Engineer: The binder covers a mostly helical face of the target, a hydrophobic patch bordered by lysines. The target is an ATP-cone domain-containing protein from unclassified Candidatus Hadarchaeia, and the binder is a nanobody, numbered sequentially.

Target: MEIRVVKKSGESELFQKEKIVKACIGAGASPEVAQKIADDVAKTVRDQIPTSEIRTAVLERLRAENPALEATYLEHEKAKKKE

Starting binder: QVQLVESGGGSVQPGESLRLSCQASGRISSSYAMAWYRQAPGKQRELVARILVGGRTQYGDSAWGRFTISRDNTRNTVYLQMTSLNVEDTAVYYCNGLEFSGDDFLDVDDYWGRGTQVTVSS

Analyst: All structures and binding effects here are computed, not measured. Replaced residues are the binder's, and the partners they touch are the target's. Each round is compared with the template, the best design so far.

Engineer: The first round is D104W/V108Y. In CDR3, Asp104 lies against Lys7 and hydrogen-bonds to Thr51 and the Lys8 backbone; Val108 touches Lys19 and Lys22. Does the binder attach better?

Analyst: No, it is predicted to attach far less well. Trp104 loses those bonds, and Tyr108 trades Lys19 for Ala23. Bulky rings probably suit this polar border poorly.

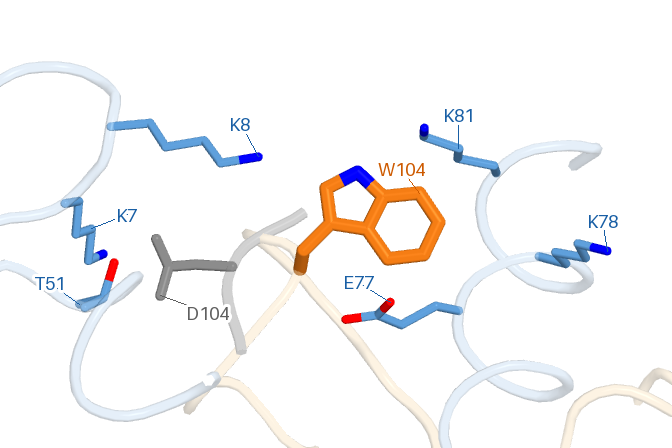
D104W near Lys7, Lys8 and Thr51, with the old side chain gray, the new one orange and target residues blue. In every panel, a dashed line is a polar contact in that particular model; the text goes by what most predictions agree on, which may be fewer bonds.

Engineer: What's the outcome of D104E/F105Y/L106N? Phe105 sits among Ala23, Ile54, Arg55, Val58 and Tyr73; Leu106 touches Lys19 and Ile54.

Analyst: No meaningful predicted shift, so the template stays. Glu104 and Asn106 rest against Lys7, while Tyr105 moves toward Val5 and Phe15 and bonds to the Gln16 backbone. Gains may offset losses.

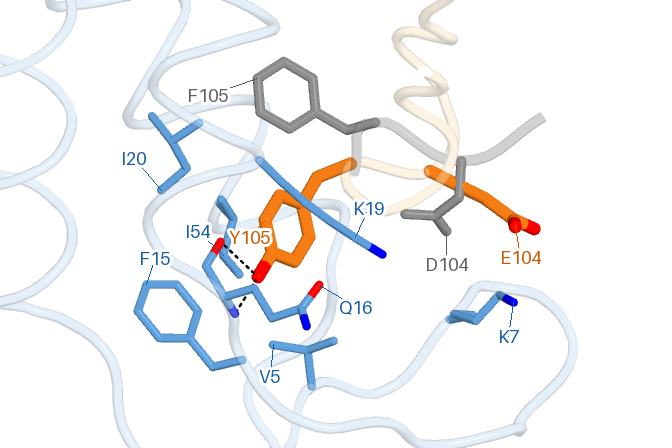
F105Y and D104E near Val5, Lys7, Phe15 and Gln16.

Engineer: Take E99D/F105W/L106F, where Glu99 has no lasting partner. True or false: binding weakens.

Analyst: False; predicted binding improves, making this the template. Asp99 bonds to His76 and forms a salt bridge with Lys80. Trp105 covers Ile20 and Val58, while Phe106 spreads across Val5, Phe15, Lys19 and Ile54. Both charge pairing and hydrophobic burial could contribute.

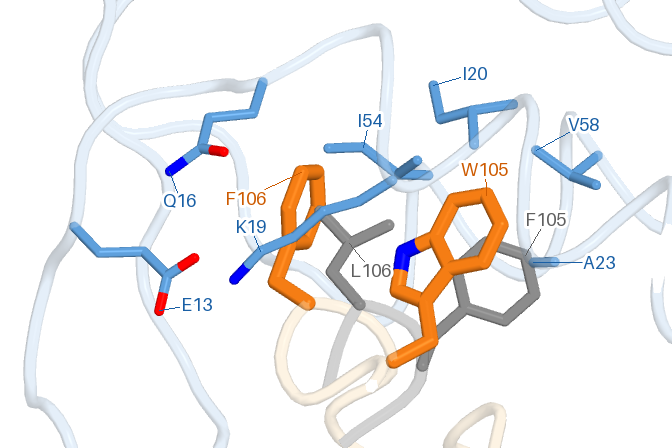
F105W and L106F near Lys19, Ile20, Ile54 and Val58.

Engineer: Keep or drop R56K/F100L/D103T? Arg56, in CDR2, bonds to Thr72, Phe100 lies against Tyr73 and His76, and Asp103 grazes Lys8.

Analyst: Drop it; predicted binding suffers. Lys56 and Thr103 find no stable partners, and Leu100 leaves Tyr73 for Gly26. Arginine's reach and phenylalanine's flat ring may both be missed.

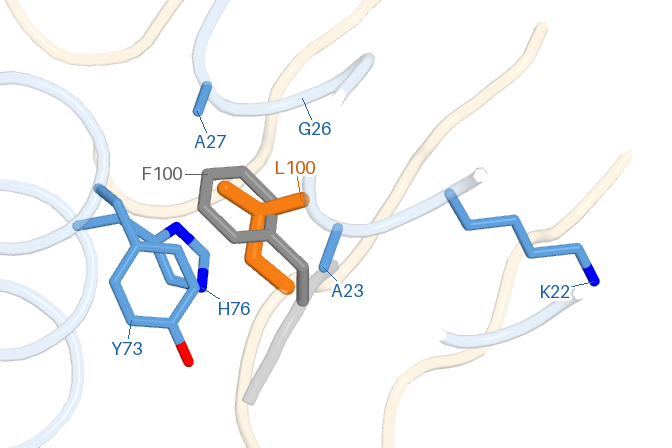
F100L near Gly26, Tyr73 and His76.

Engineer: Before I order S31E/A33Y/S101Q, does it hurt binding? In CDR1, Ser31 brushes His76 and Ala33 brushes Gly26; Ser101 has no regular contact.

Analyst: Yes, badly, in the prediction. Tyr33 presses on Ile25 and Gly26, and the binder's Gln58 loses its bond to Gly28. Crowding is possible, as is repulsion between Glu31 and the target's Glu83.

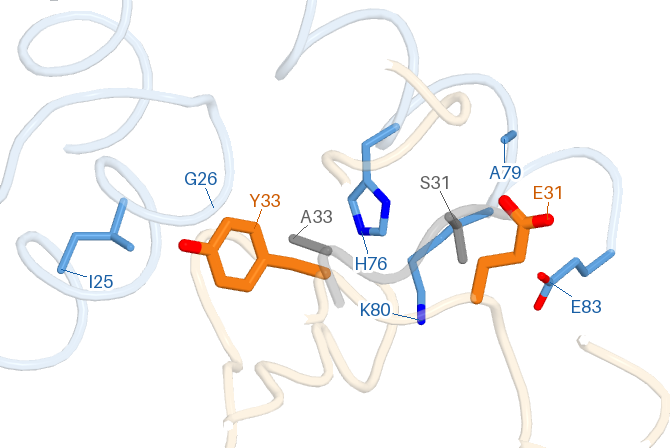
S31E and A33Y near Ile25, Gly26, His76 and Glu83.

Engineer: Does S31F/A33S/V53R attach better? Val53 rests on Glu75 and His76.

Analyst: No, modelled attachment is much weaker. Arg53 gains a salt bridge with Glu83, while Phe31 and Ser33 hardly engage. These contacts don't explain the loss.

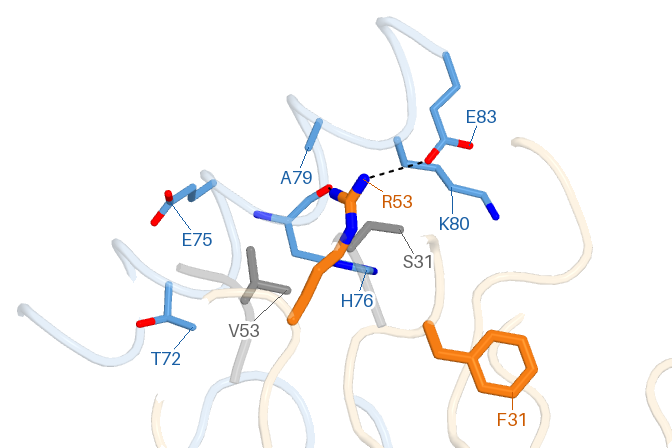
V53R and S31F near Glu75, His76 and Glu83.

Engineer: What comes of G54E/F100D/D103P? Gly54 skims Glu75, Phe100 covers Tyr73 and His76, and Asp103 skims Lys8.

Analyst: A large predicted reduction, with no reliable placement of the binder, so new contacts are unknown. Swapping an interface ring for a charge may be costly, and proline could distort the loop.

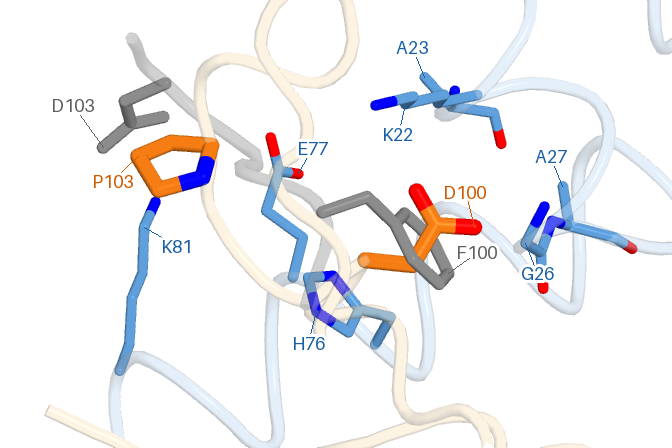
F100D and D103P laid onto the template's pose, near Gly26, His76 and Glu77.

Engineer: Now R50K/F100Y, with Arg50 only brushing Ile25. True or false: binding weakens.

Analyst: True, and sharply, by prediction. Lys50 bonds to the Ile25 backbone, and Tyr100 to those of Ala23 and Ala27, but the ring leaves Tyr73. Extra hydrogen bonds may not repay burying polar groups.

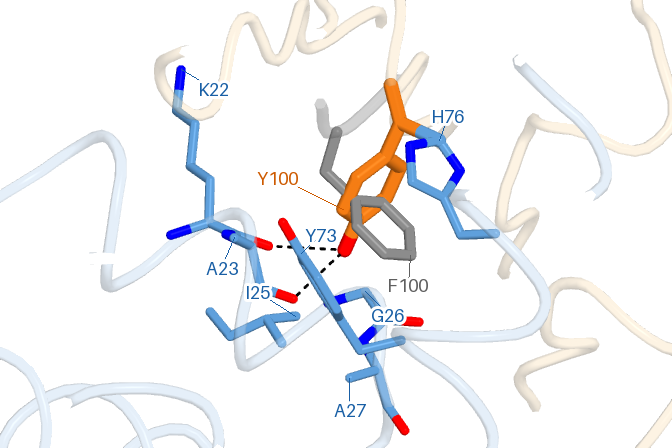
F100Y near Ala23, Ala27 and Tyr73.

Engineer: Keep or drop F100Y/G102Y? Gly102 has no consistent partner.

Analyst: Drop it; computed binding falls steeply. Tyr100 again leaves Tyr73, Tyr102 meets Glu77, and the binder's Asp104 loses its Thr51 bond. Tyr100 is a suspect, though it is never tested alone.

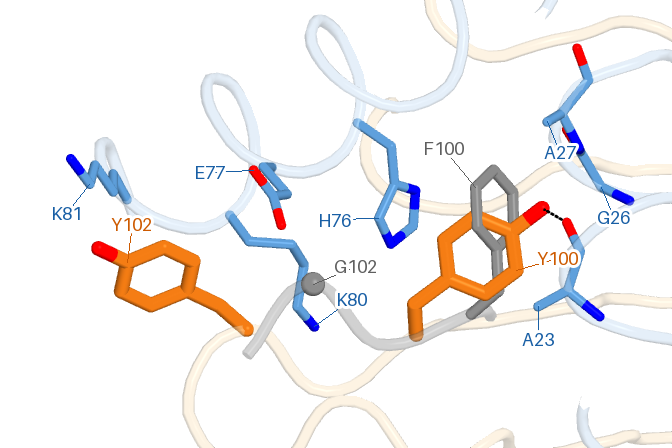
F100Y and G102Y near Gly26, Ala27, His76 and Glu77.

Engineer: Would ordering L52F/W105F cost us binding? Leu52 touches Gly28; Trp105 touches Ile20, Ala23, Ile54 and Val58.

Analyst: No, it is predicted to help and becomes the template. Phe52 extends over Ala27, Gly28, Thr72 and His76, while the restored Phe105 regains Arg55 and Tyr73. Broader packing at either site could account for it.

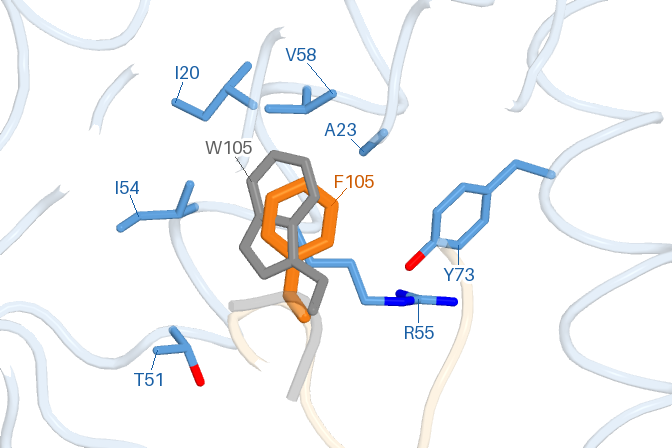
W105F near Ile54, Arg55, Val58 and Tyr73.

Engineer: Does G102S/D103S/F106Y attach better? Gly102 grazes Lys80, Asp103 bonds through its backbone to Lys8, and Phe106 lies between Val5, Phe15, Lys19 and Ile54.

Analyst: No, predicted attachment is about as before, so the template stands. Ser102 changes little, and Ser103 keeps the bond, which needs no particular side chain. Tyr106 exchanges Ile54 for a bond to the Gln16 backbone, perhaps an even trade.

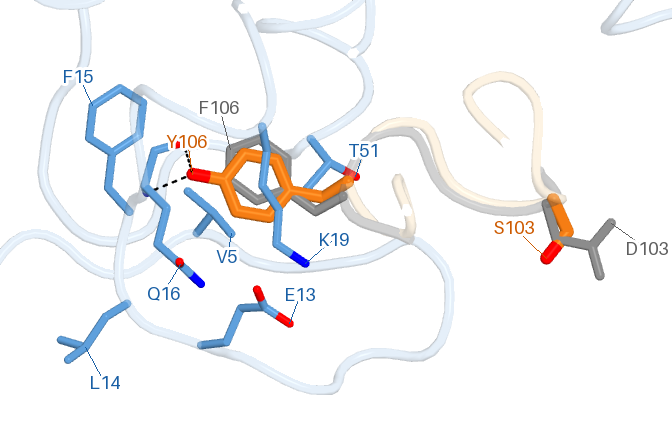
F106Y and D103S near Val5, Phe15, Gln16 and Lys19.

Engineer: What's the outcome of R56Y/D107E/D110N? Arg56 bonds to Thr72; Asp107 and Asp110 form salt bridges with Lys7 and Lys22, respectively.

Analyst: A large computed reduction. Tyr56 loses its hold, and neutral Asn110 loses the bridge. Glu107 keeps Lys7 but approaches the like-charged Glu13. Poorer charge matching is a likely cause.

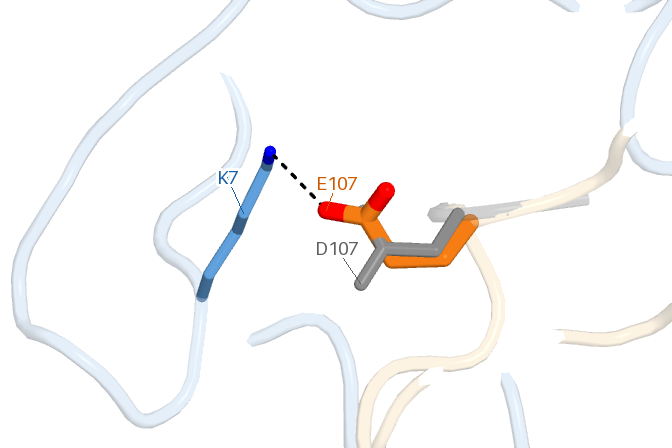
D107E beside Lys7.

Engineer: Consider S31D/D107P. Ser31 now bonds to His76 and Glu83, and Asp107 pairs with Lys7. True or false: binding weakens.

Analyst: True, it is expected to bind far less well. Asp31 loses its bonds, perhaps repelled by Glu83, and Pro107 gives up the salt bridge.

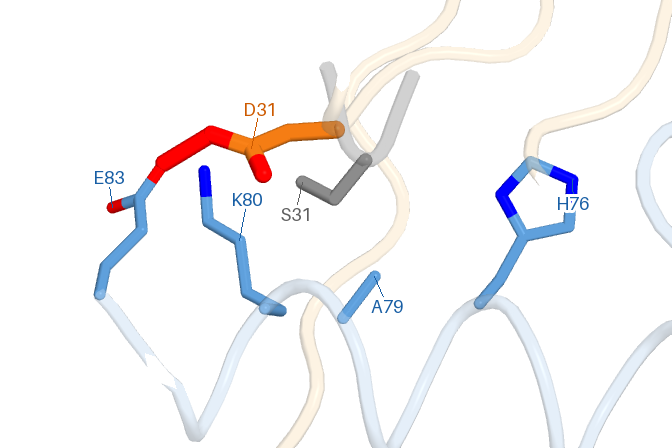
S31D near His76, Lys80 and Glu83.

Engineer: Keep or drop A33S/S101G/V108I? Ala33 skims Gly26 and His76, Ser101 touches His76 and Glu77, and Val108 touches Lys19 and Lys22.

Analyst: Keep it as the template; predicted binding improves. Ser33 bonds to the Gly26 backbone, Ile108 adds Ala23, and Gly101 makes only light contact. Small gains in fit may add up, but A33S also appears in an earlier losing round, so credit is uncertain.

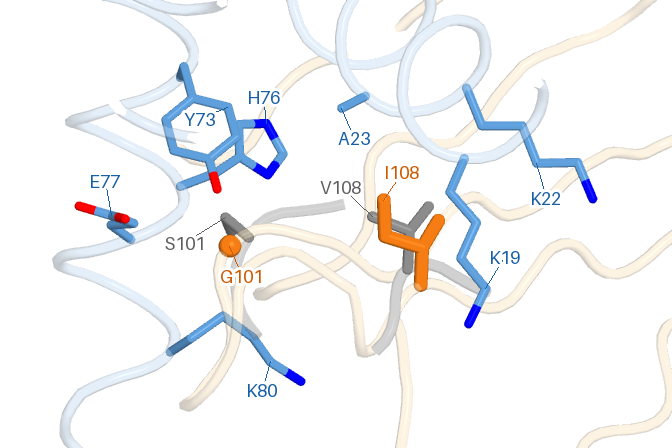
S101G and V108I near Lys19, Lys22, Ala23 and His76.

Engineer: Before ordering R50F/D110F, should I expect harm? Arg50 brushes Ile25 and Gly26; Asp110 pairs with Lys22.

Analyst: Yes, modelled binding suffers greatly. Phe50 hardly engages, and Phe110 lies against Lys22 and Ile25. That packing probably cannot make up for the salt bridge.

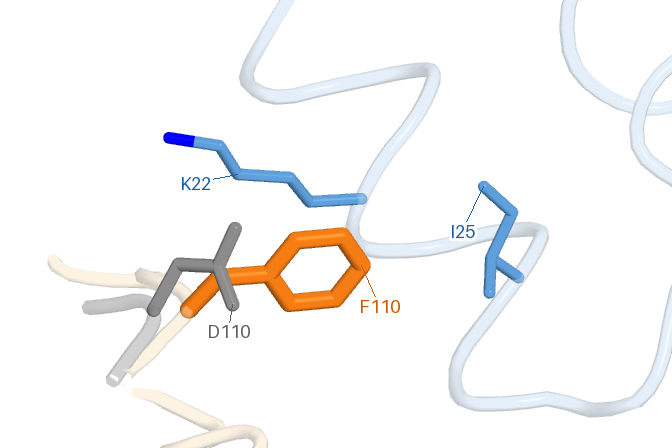
D110F near Lys22 and Ile25.

Engineer: Does S33K/D104Q attach better? Ser33 bonds to Gly26, and Asp104 to Lys8 and Thr51.

Analyst: No, it is predicted to attach much less well. Both lose their bonds and make only glancing contact. Lysine may be too long beside Gly26, and glutamine lacks the charge that suits the nearby lysines.

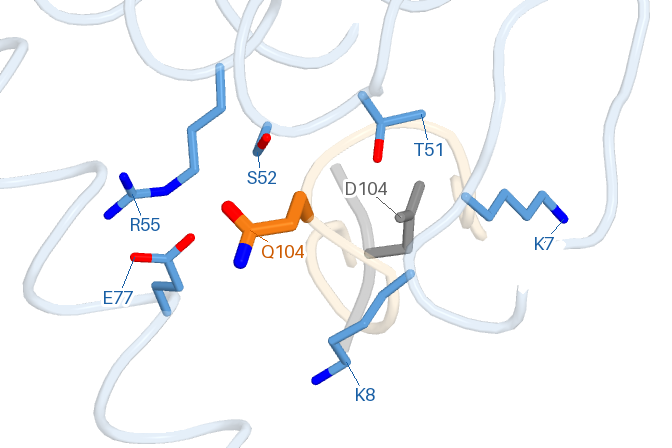
D104Q near Lys7, Lys8 and Thr51.

Engineer: What comes of G102D/F106Y/D107G? Gly102 grazes Lys80, Phe106 covers Val5, Phe15 and Ile54, and Asp107 pairs with Lys7.

Analyst: A predicted reduction. Asp102 still only grazes Lys80, Tyr106 trades Phe15 for the Gln16 bond, and Gly107 disengages. Since F106Y appears in an earlier neutral round, the lost salt bridge is the likelier cause.

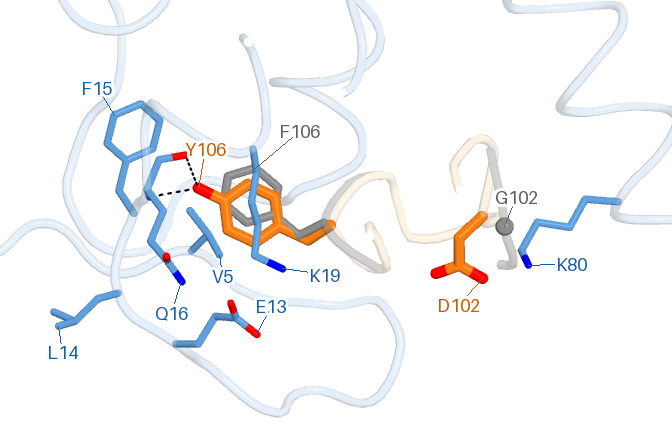
F106Y and G102D near Phe15, Gln16 and Lys80.

Engineer: Take Y32F/G101N/D104R. Tyr32 and Gly101 brush His76 and Lys80; Asp104 holds Lys8 and Thr51. True or false: binding weakens.

Analyst: True, by a wide predicted margin. Phe32 and Asn101 make faint contact, while Arg104 loses the bonds and brings positive charge close to Lys8, which probably repels it.

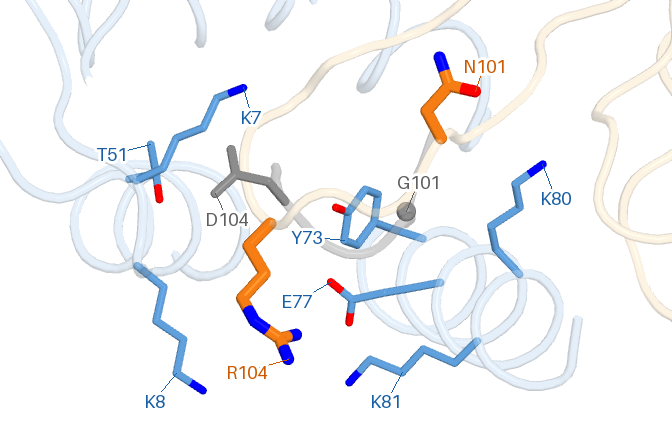
D104R and G101N near Lys7, Lys8, Thr51 and Lys80.

Engineer: Which design is best overall?

Analyst: The one carrying A33S/L52F/E99D/S101G/L106F/V108I. It is predicted to bind far better than the start, with a confidently modelled interface.

Final binder: QVQLVESGGGSVQPGESLRLSCQASGRISSSYSMAWYRQAPGKQRELVARIFVGGRTQYGDSAWGRFTISRDNTRNTVYLQMTSLNVEDTAVYYCNGLDFGGDDFFDIDDYWGRGTQVTVSS

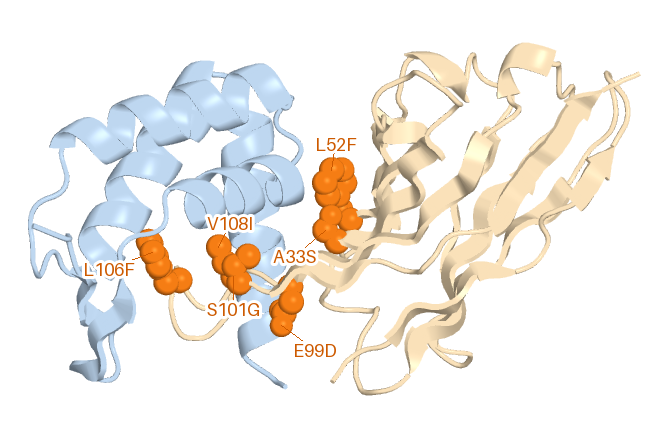
The final complex, with the target pale blue, the binder pale orange and side chains that differ from the start as orange spheres.

Engineer: What does this target want from a binder?

Analyst: Replacements always come in groups, so individual preferences are inferences. The predictions favor a core of binder phenylalanines: Phe105 among Ala23, Ile54 and Val58, Phe106 across Val5, Phe15 and Lys19, Phe100 against Tyr73 and His76, and Phe52 over Ala27 and Gly28. Positions 105 and 106 appear to accept other aromatics, and Ile108 extends the packing.

Around that core, they favor aspartates facing the target's lysines: Asp99 at Lys80, Asp104 at Lys7, Lys8 and Thr51, Asp107 at Lys7, and Asp110 at Lys22. Small serines at binder positions 31 and 33 supply hydrogen bonds, as does Arg56 to Thr72.

They argue against removing those negative charges, replacing Phe100 even with tyrosine, or putting bulky or charged side chains at 31 and 33.